Designing an antibody against the RCK domain of YjbQ

The N-terminal RCK domain of YjbQ, a putative Na(+)/H(+) antiporter from Bacillus subtilis, poses a problem of mixed chemistry. Hydrophobic side chains on its strands and on a helix lie close to several glutamates, so an antibody at this site meets both surfaces that shed water readily and charges that hold on to it.

The target sequence is: KKTITFIGANQMTLPVTLELPEEEYDVRVVHVYQENAEEKLSESVFAVETISDYEHETLESLGIFETDILVVATGNEDMNADIALLAKDKGTERVIASVGSPEHEAALKEQGISIFSIL

The starting antibody Fv is: VH: QVQLVQSGAEVKKPGASVKVSCKASGYIIEYFRVNWMRQAPGQGLEWMGWILEFFGIDTYADKFQGRVTFTLDTSISTAYMELSRLRSDDTAVYYCARGPAGSEYPLQLDIWGQGTLVTVSS VL: DVVMTQSPLSLPVTLGQPASISCRSSQSLVNRIGKTQLHWYLQKPGQSPQLLIYELSNRASGVPDRFSGSGSGTDFTLKISRVEAEDVGVYYCMQNLRGRYTFGQGTKLEIK

Backbone model:
């Protein structure tokens, strides 16, 4: 099975999980309590793991970067870029991050990180 | 306007491979699922699988696992389906169709290519 | 995988009369957010399939209101209130629950 970890529980991440075959993909979704996400969707319908913060030590201790695919979409673009770069440094094979600024796009693409914007 | 345009008909011998192309216009092909279906003469539609290039993921129907490969060339907005070790019962019209990545847009299989006839005969 | 069973497989209809096509799934098609992942397609002679009804009962853009979809988690019906000559073709139900797709066998509608 291929592992996919989503950082952020929101309209960019949760709907994708609905259409992933469970026989082929192990899905993990993490978020910080009171993140401005679709709260009723994350807590009542989806299996979402609540974590204390998005600090590097926290993410590392939870094994977040030990995944085949990492999708970073916390709703904070600077945080997304920072986490994505750390993930690449930690050896995560495929990293995808939600960023929109030209500065973030350039930095992430240089490191082989895929990017997307919320539409 | 959104459309999918497929490559032309092919005639192949058993044991060969075929690669069908599907070119998208009017949208960014890698952000959405490209589904592949086929239809043998006089028969119904059969799903073969999909590719979602943006996430680097794909899924194949069990029947085709190991014989079919989906790829995508984003520089020319074109998806490909390659079917190997062809048999006479692979004779069919092959279709590509667009689907959502996970949002409610676009709708499931809302735009289809025109179809590509692949004939496998000795 | 989910098995989709259509009936009838052949449906001759008098022009102007109603038509009804049944589709049954081997398991519920309701996803975690309550949306039924059941869609209907029409393949007119010599054409690619086209979307008619999505998520149980919603008509796709441009589809006449004489087409309607209904059903439960495993039993589904497509109805045409008054069949017109342009409705001839093969109708397919399709499910996509959890990212794996299955079509019904198809129902060939003909004017008798």
């Amino acid at each position: 099975k291929k592992t996919i970890t989503f950082i952020g529980a929101n309209q960019m991440t949760l709907p994708v999980t609905l259409e992933l075959p469970e026989e082929e993909y192990d899905v993990r979704v993490v978020h910080v309590y009171q993140e401005n996400a679709e709260e009723k969707l994350s807590e009542s319908v989806f299996a979402v793991e609540t974590i204390s913060d998005y600090e590097h030590e926290t993410l590392e201790s939870l094994g977040i970067f030990e995944t085949d695919i990492l999708v970073v979409a916390t709703g904070n673009e600077d945080m997304n870029a920072d986490i994505a770069l750390l993930a690449k440094d930690k050896g995560t094979e495929r990293v995808i991050a939600s960023v929109g600024s030209p500065e973030h796009e350039a930095a992430l693409k240089e490191q082989g990180i895929s990017i997307f914007s919320i539409l | 306007q959104v459309q999918l345009v497929q490559s032309g008909a092919e005639v192949k011998k058993p044991g060969a491979s075929v690669k069908v192309s599907c070119k998208a216009s009017g949208y960014i092909i890698e952000y959405f699922r490209v589904n592949w279906m086929r239809q043998a003469p006089g028969q119904g539609l059969e799903w073969m699988g999909w590719i979602l290039e943006f996430f680097g993921i794909d899924t194949y129907a069990d029947k085709f696992q190991g014989r079919v490969t989906f790829t995508l060339d984003t520089s020319i907005s074109t998806a490909y389906m390659e079917l190997s070790r062809l048999r006479s019962d692979d004779t069919a019209v092959y279709y590509c169709a667009r689907g959502p990545a996970g949002s409610e847009y676009p709708l499931q299989l809302d735009i289809w290519g025109q179809g590509t006839l692949v004939t496998v005969s000795s | 995988d989910v098995v989709m069973t259509q009936s009838p497989l052949s449906l001759p209809v008098t022009l102007g009369q109603p038509a009804s096509i049944s589709c049954r799934s081997s398991q519920s098609l309701v996803n975690r957010i309550g949306k039924t992942q059941l869609h209907w397609y029409l393949q007119k002679p010599g054409q690619s399939p086209q979307l008619l009804i999505y998520e149980l009962s919603n008509r796709a853009s441009g589809v006449p209101d004489r087409f309607s979809g209904s059903g439960s988690g495993t039993d589904f019906t497509l109805k045409i209130s008054r069949v017109e000559a342009e409705d001839v073709g093969v109708y397919y139900c399709m499910q996509n629950l959890r990212g794996r797709y299955t079509f019904g066998q198809g129902t060939k509608l003909e004017i008798k």

Numbering is sequential along each chain. Antibody residues are marked VH or VL, and all others belong to the target. Every structure and effect on binding described here comes from computation, and none from experiment.

In the starting model, VH F54 and VH F55 of CDR-H2 cover a hydrophobic patch around target I96, while the loop's backbone hydrogen-bonds to R94 and Y25. VH R33 forms a salt bridge with E19, and VL R100 with E24. Each mutant is made from the best design so far and compared with it.

The first replacement, R to I at VL position 98 in CDR-L3, probably lowers predicted affinity. Arginine rests against target E22, whereas the shorter, branched isoleucine only grazes the stretch from L18 to P21. New hydrogen bonds elsewhere apparently do not compensate, and the arginine stays.

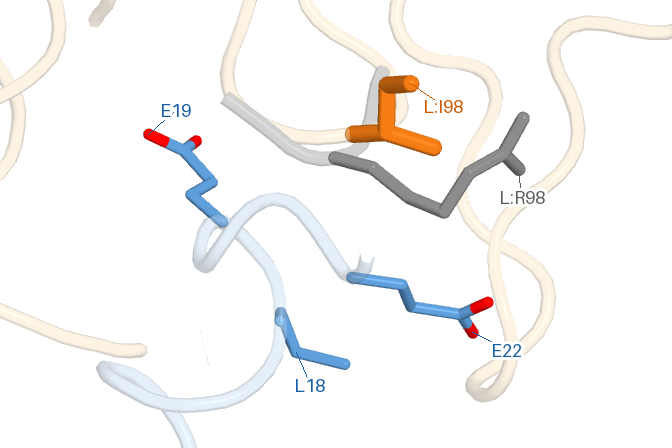
R to I at VL position 98, with the old side chain gray, the new one orange, and target L18, E19 and E22 blue. In every panel, a dashed line is a polar contact in that particular model; the description keeps to bonds found in a majority of the models.

Combining R to Y at VH position 33, L to F at VH position 52 and G to L at VH position 102 is predicted to impair binding. In CDR-H1, tyrosine lies against E19 but lacks arginine's salt bridge and its hydrogen bond to the target backbone. VH position 52 makes no steady contact with either side chain, while the new CDR-H3 leucine reaches V16 and F116. Lost polar contacts may outweigh the added packing, but no single replacement can be blamed. None is kept.

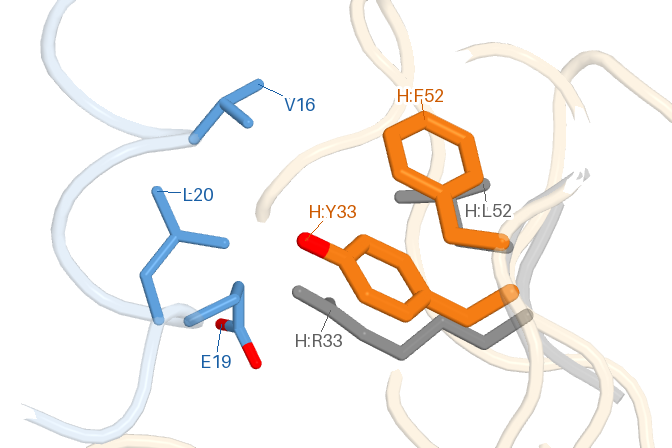
R to Y at VH position 33 and L to F at VH position 52, with target V16, E19 and L20.

With R to L at VL position 98, predicted affinity is about the same. Leucine meets E22 as arginine does, which suggests that the positive charge contributes little here. The starting design remains the best design so far.

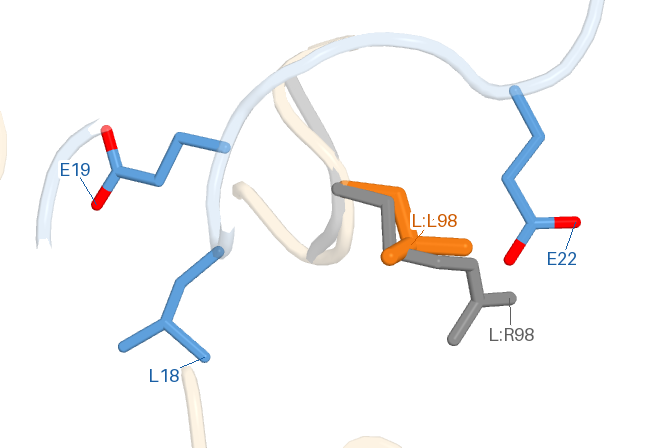
R to L at VL position 98, with target L18, E19 and E22.

The replacement G to R at VL position 99 is predicted to destabilize the complex greatly. This glycine skims E19 and P21, and the mutant cannot be placed reliably on the target. There may be no room for arginine, or the loop may need glycine's flexibility. The glycine is retained.

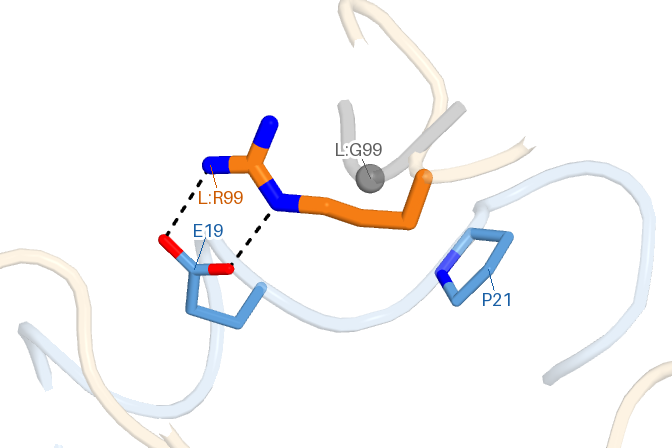
G to R at VL position 99, with target E19 and P21.

A mutant with G to L at VH position 102, R to V at VL position 32 and R to Y at VL position 100 leaves predicted binding essentially unchanged. Leucine reaches F116. In CDR-L1, valine touches E43 and V45, where arginine had met L18 and hydrogen-bonded to the T17 backbone. Tyrosine gives up the E24 salt bridge, although VH T59 gains hydrogen bonds to E24 and Y25. Gains and losses may cancel, and the set is dropped.

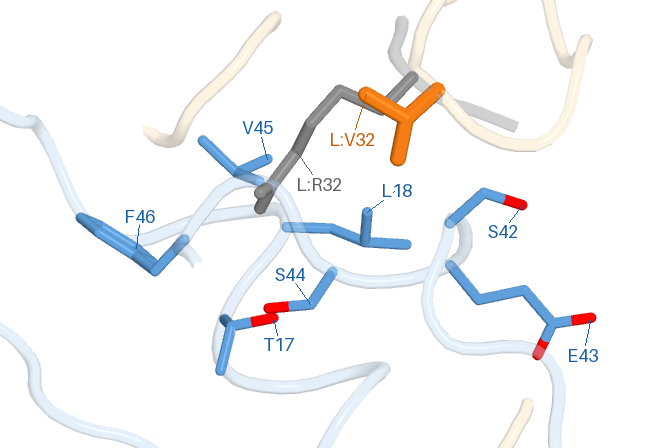
R to V at VL position 32, with target T17, L18 and S42 through F46.

Changing R to G at VL position 98 is predicted to improve binding. The contact with E22 disappears, and glycine only brushes L18 through P21, so contacts do not explain the gain. Greater backbone freedom may help CDR-L3 settle, which would also fit the neutral result for leucine and the probable cost of the more restrictive isoleucine. This mutant becomes the best design so far.

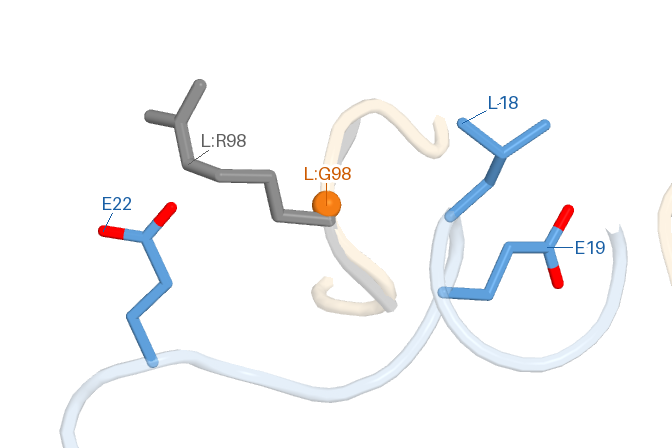
R to G at VL position 98, with target L18, E19 and E22.

Together, F to I at VH position 54, I to F at VH position 57 and D to Y at VH position 58 have little effect on predicted affinity. VH I54 loses the packing against I96, I115 and F116, while VH F57 extends beyond Y25 to I4, F6, V16, L20 and I69. Backbone hydrogen bonds to R94 and Y25 persist. Hydrophobic contact seems to shift along CDR-H2 without net benefit, and these replacements are not carried forward.

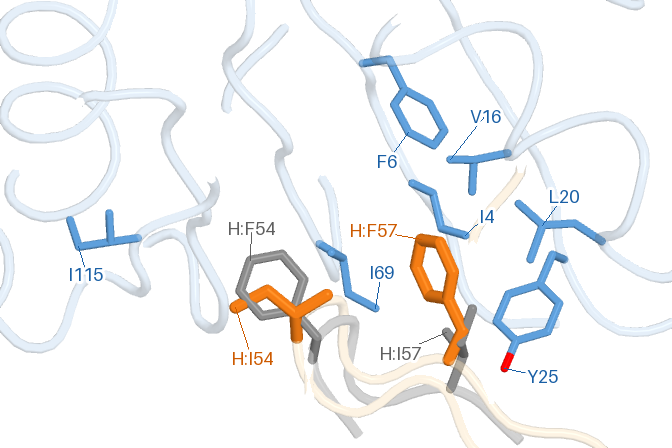
I to F at VH position 57 and F to I at VH position 54, with target I4, F6, V16, L20, Y25, I69 and I115.

The mutant carrying W to M at VH position 50, I to Y at VH position 57 and P to Y at VH position 100 is predicted to bind far more weakly. Beforehand, the isoleucine lies against Y25, and the tryptophan and proline make only glancing contact around E19. Afterwards there is no trustworthy model of the complex. The tryptophan or proline may support loop shape, but the causes cannot be separated. The mutant is discarded.

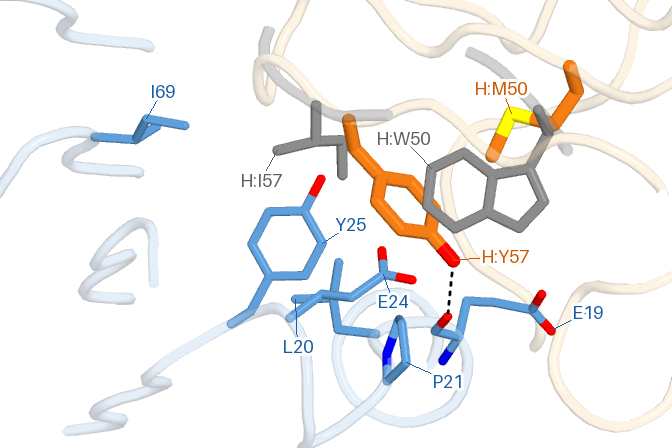
I to Y at VH position 57 and W to M at VH position 50, with target E19, L20, P21, E24, Y25 and I69.

After N to R at VL position 96, the complex is predicted to be about as stable as before. Asparagine's hydrogen bond to E19 becomes a salt bridge, but that glutamate loses its salt bridge to VH R33 and its hydrogen bond to VH Q108. The new arginine appears merely to displace existing partners, and the asparagine stays.

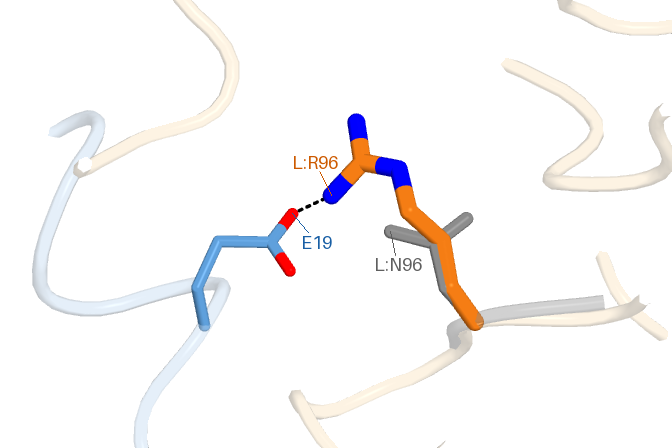
N to R at VL position 96, with target E19.

The replacement Y to F at VH position 31 makes no clear difference to predicted binding. Tyrosine scarcely reaches I115, and phenylalanine has no lasting contact, so the hydroxyl seems to matter little in this design. Tyrosine is retained.

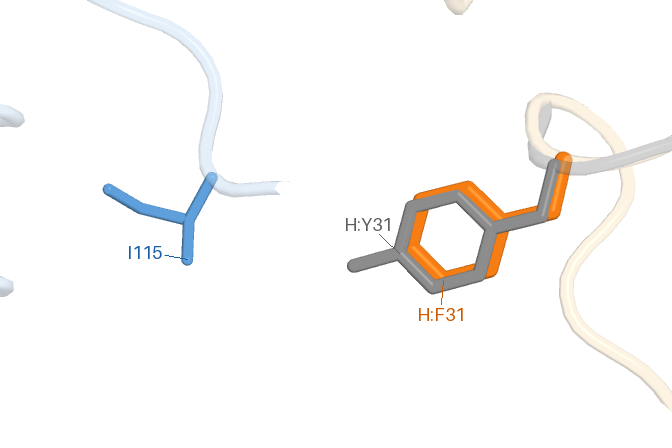
Y to F at VH position 31, with target I115.

With F to Q at VH position 54, predicted affinity is higher. Glutamine still meets F116 but loses the packing against I96 and I115 and the backbone hydrogen bond to R94. The contacts do not account for this result, though the rigid ring may fit less comfortably than a flexible side chain. VH Q54 joins VL G98 in the best design so far.

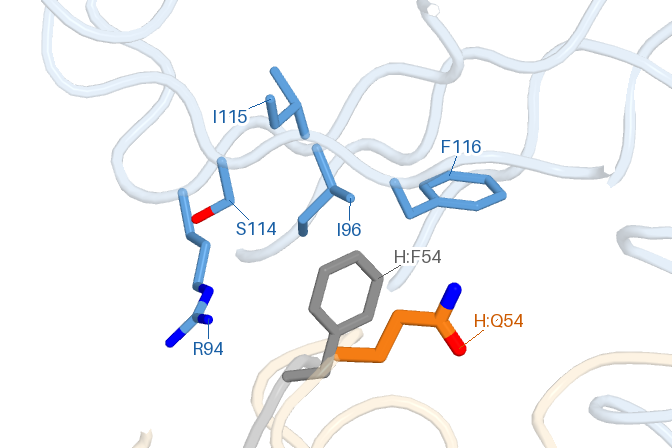
F to Q at VH position 54, with target R94, I96, I115 and F116.

Combining R to F at VH position 33, Q to L at VH position 54 and G to L at VH position 102 is predicted to stabilize the complex. Phenylalanine exchanges arginine's salt bridge and hydrogen bonds for packing against V16 and E19, while VL Y101 gains a hydrogen bond to E19. VH L54 keeps the F116 contact and restores both the I96 packing and the backbone bond to R94. VH L102 settles against V16, which glycine hardly reached.

A plausible reading is that more hydrophobic surface is covered while E19 keeps a polar partner. The credit belongs to the set, especially as VH L102 also appears in earlier mutants that brought no gain. All three replacements are carried forward.

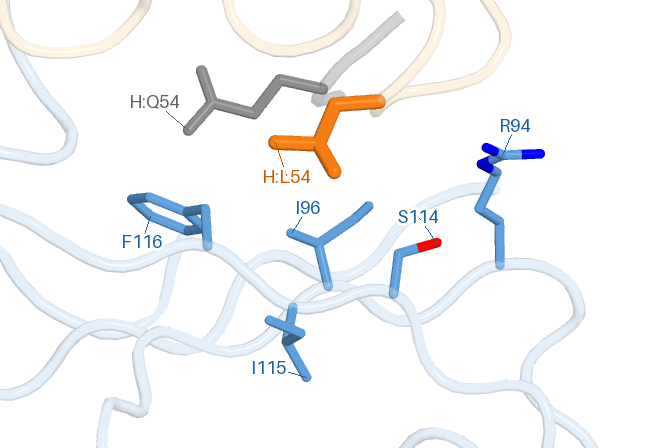
Q to L at VH position 54, with target R94, I96, I115 and F116.

The replacement G to R at VL position 98 is predicted to impair binding. Like glycine, the restored arginine only grazes L20 and P21, and it does not regain E22. Elsewhere some contacts form, while VL Y101 loses its packing against E19. The preference for glycine thus holds in a second setting, and it stays.

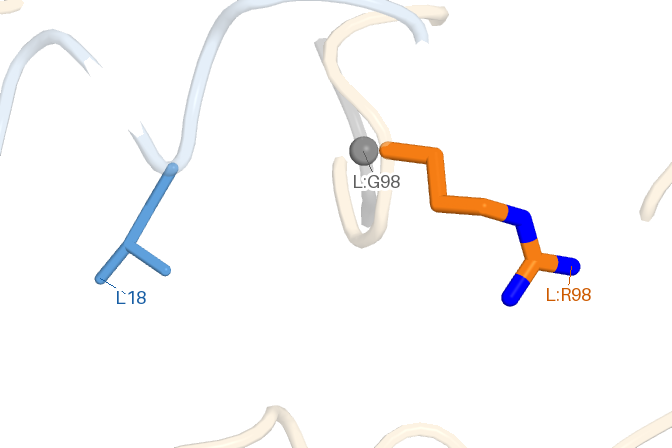
G to R at VL position 98, with target L18.

Changing Y to D at VH position 105 leaves predicted affinity about level. The CDR-H3 tyrosine lies against L18, whereas aspartate finds no steady partner. A new hydrogen bond from VH Q108 to E19 and a salt bridge from VL R100 to E23 may offset the loss. The replacement is not adopted.

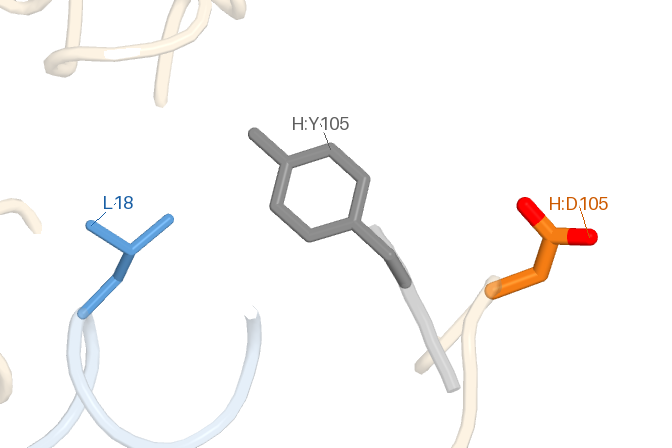
Y to D at VH position 105, with target L18.

The mutant with Y to N at VL position 101 is predicted to bind about as tightly as the best design so far. The shorter asparagine loses tyrosine's hydrogen bond and packing with E19, while VH Y31 and VH S103 gain hydrogen bonds to the target backbone. This particular bond to E19 therefore seems dispensable, though the tyrosine is kept.

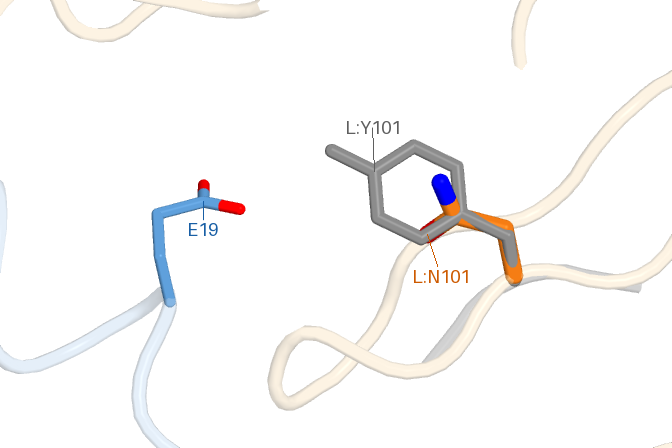
Y to N at VL position 101, with target E19.

The best design overall carries VH F33, VH L54, VH L102 and VL G98. It is predicted to bind far more tightly than the starting antibody, and its interface is modelled with confidence.

Its sequence is: VH: QVQLVQSGAEVKKPGASVKVSCKASGYIIEYFFVNWMRQAPGQGLEWMGWILELFGIDTYADKFQGRVTFTLDTSISTAYMELSRLRSDDTAVYYCARGPALSEYPLQLDIWGQGTLVTVSS VL: DVVMTQSPLSLPVTLGQPASISCRSSQSLVNRIGKTQLHWYLQKPGQSPQLLIYELSNRASGVPDRFSGSGSGTDFTLKISRVEAEDVGVYYCMQNLGGRYTFGQGTKLEIK

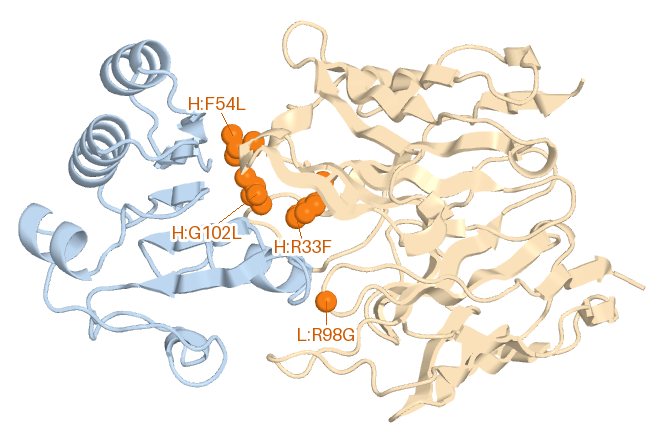
The whole final complex, with the target pale blue, the antibody pale orange and the side chains that differ from the start as orange spheres.

For this target, the predictions favor hydrophobic cover over V16, I96 and F116. An aromatic ring at VH position 33 and leucines at VH positions 54 and 102 supply it as a group, alongside VH F55, while the CDR-H2 backbone hydrogen-bonds to R94 and Y25. Bulk alone is a poor guide, since glutamine is preferred to phenylalanine at VH position 54. Around this patch, VL R32 and VL I33 cover L18, and the positive VL R100 pairs with E24. Target E19 can be accommodated without a salt bridge, and VH positions 31 and 105 and VL position 101 tolerate the replacements tried.

The predictions also favor glycine at VL positions 98 and 99, and argue against arginine at either despite the nearby glutamates. They likewise argue against introducing methionine at VH position 50 together with tyrosines at VH positions 57 and 100.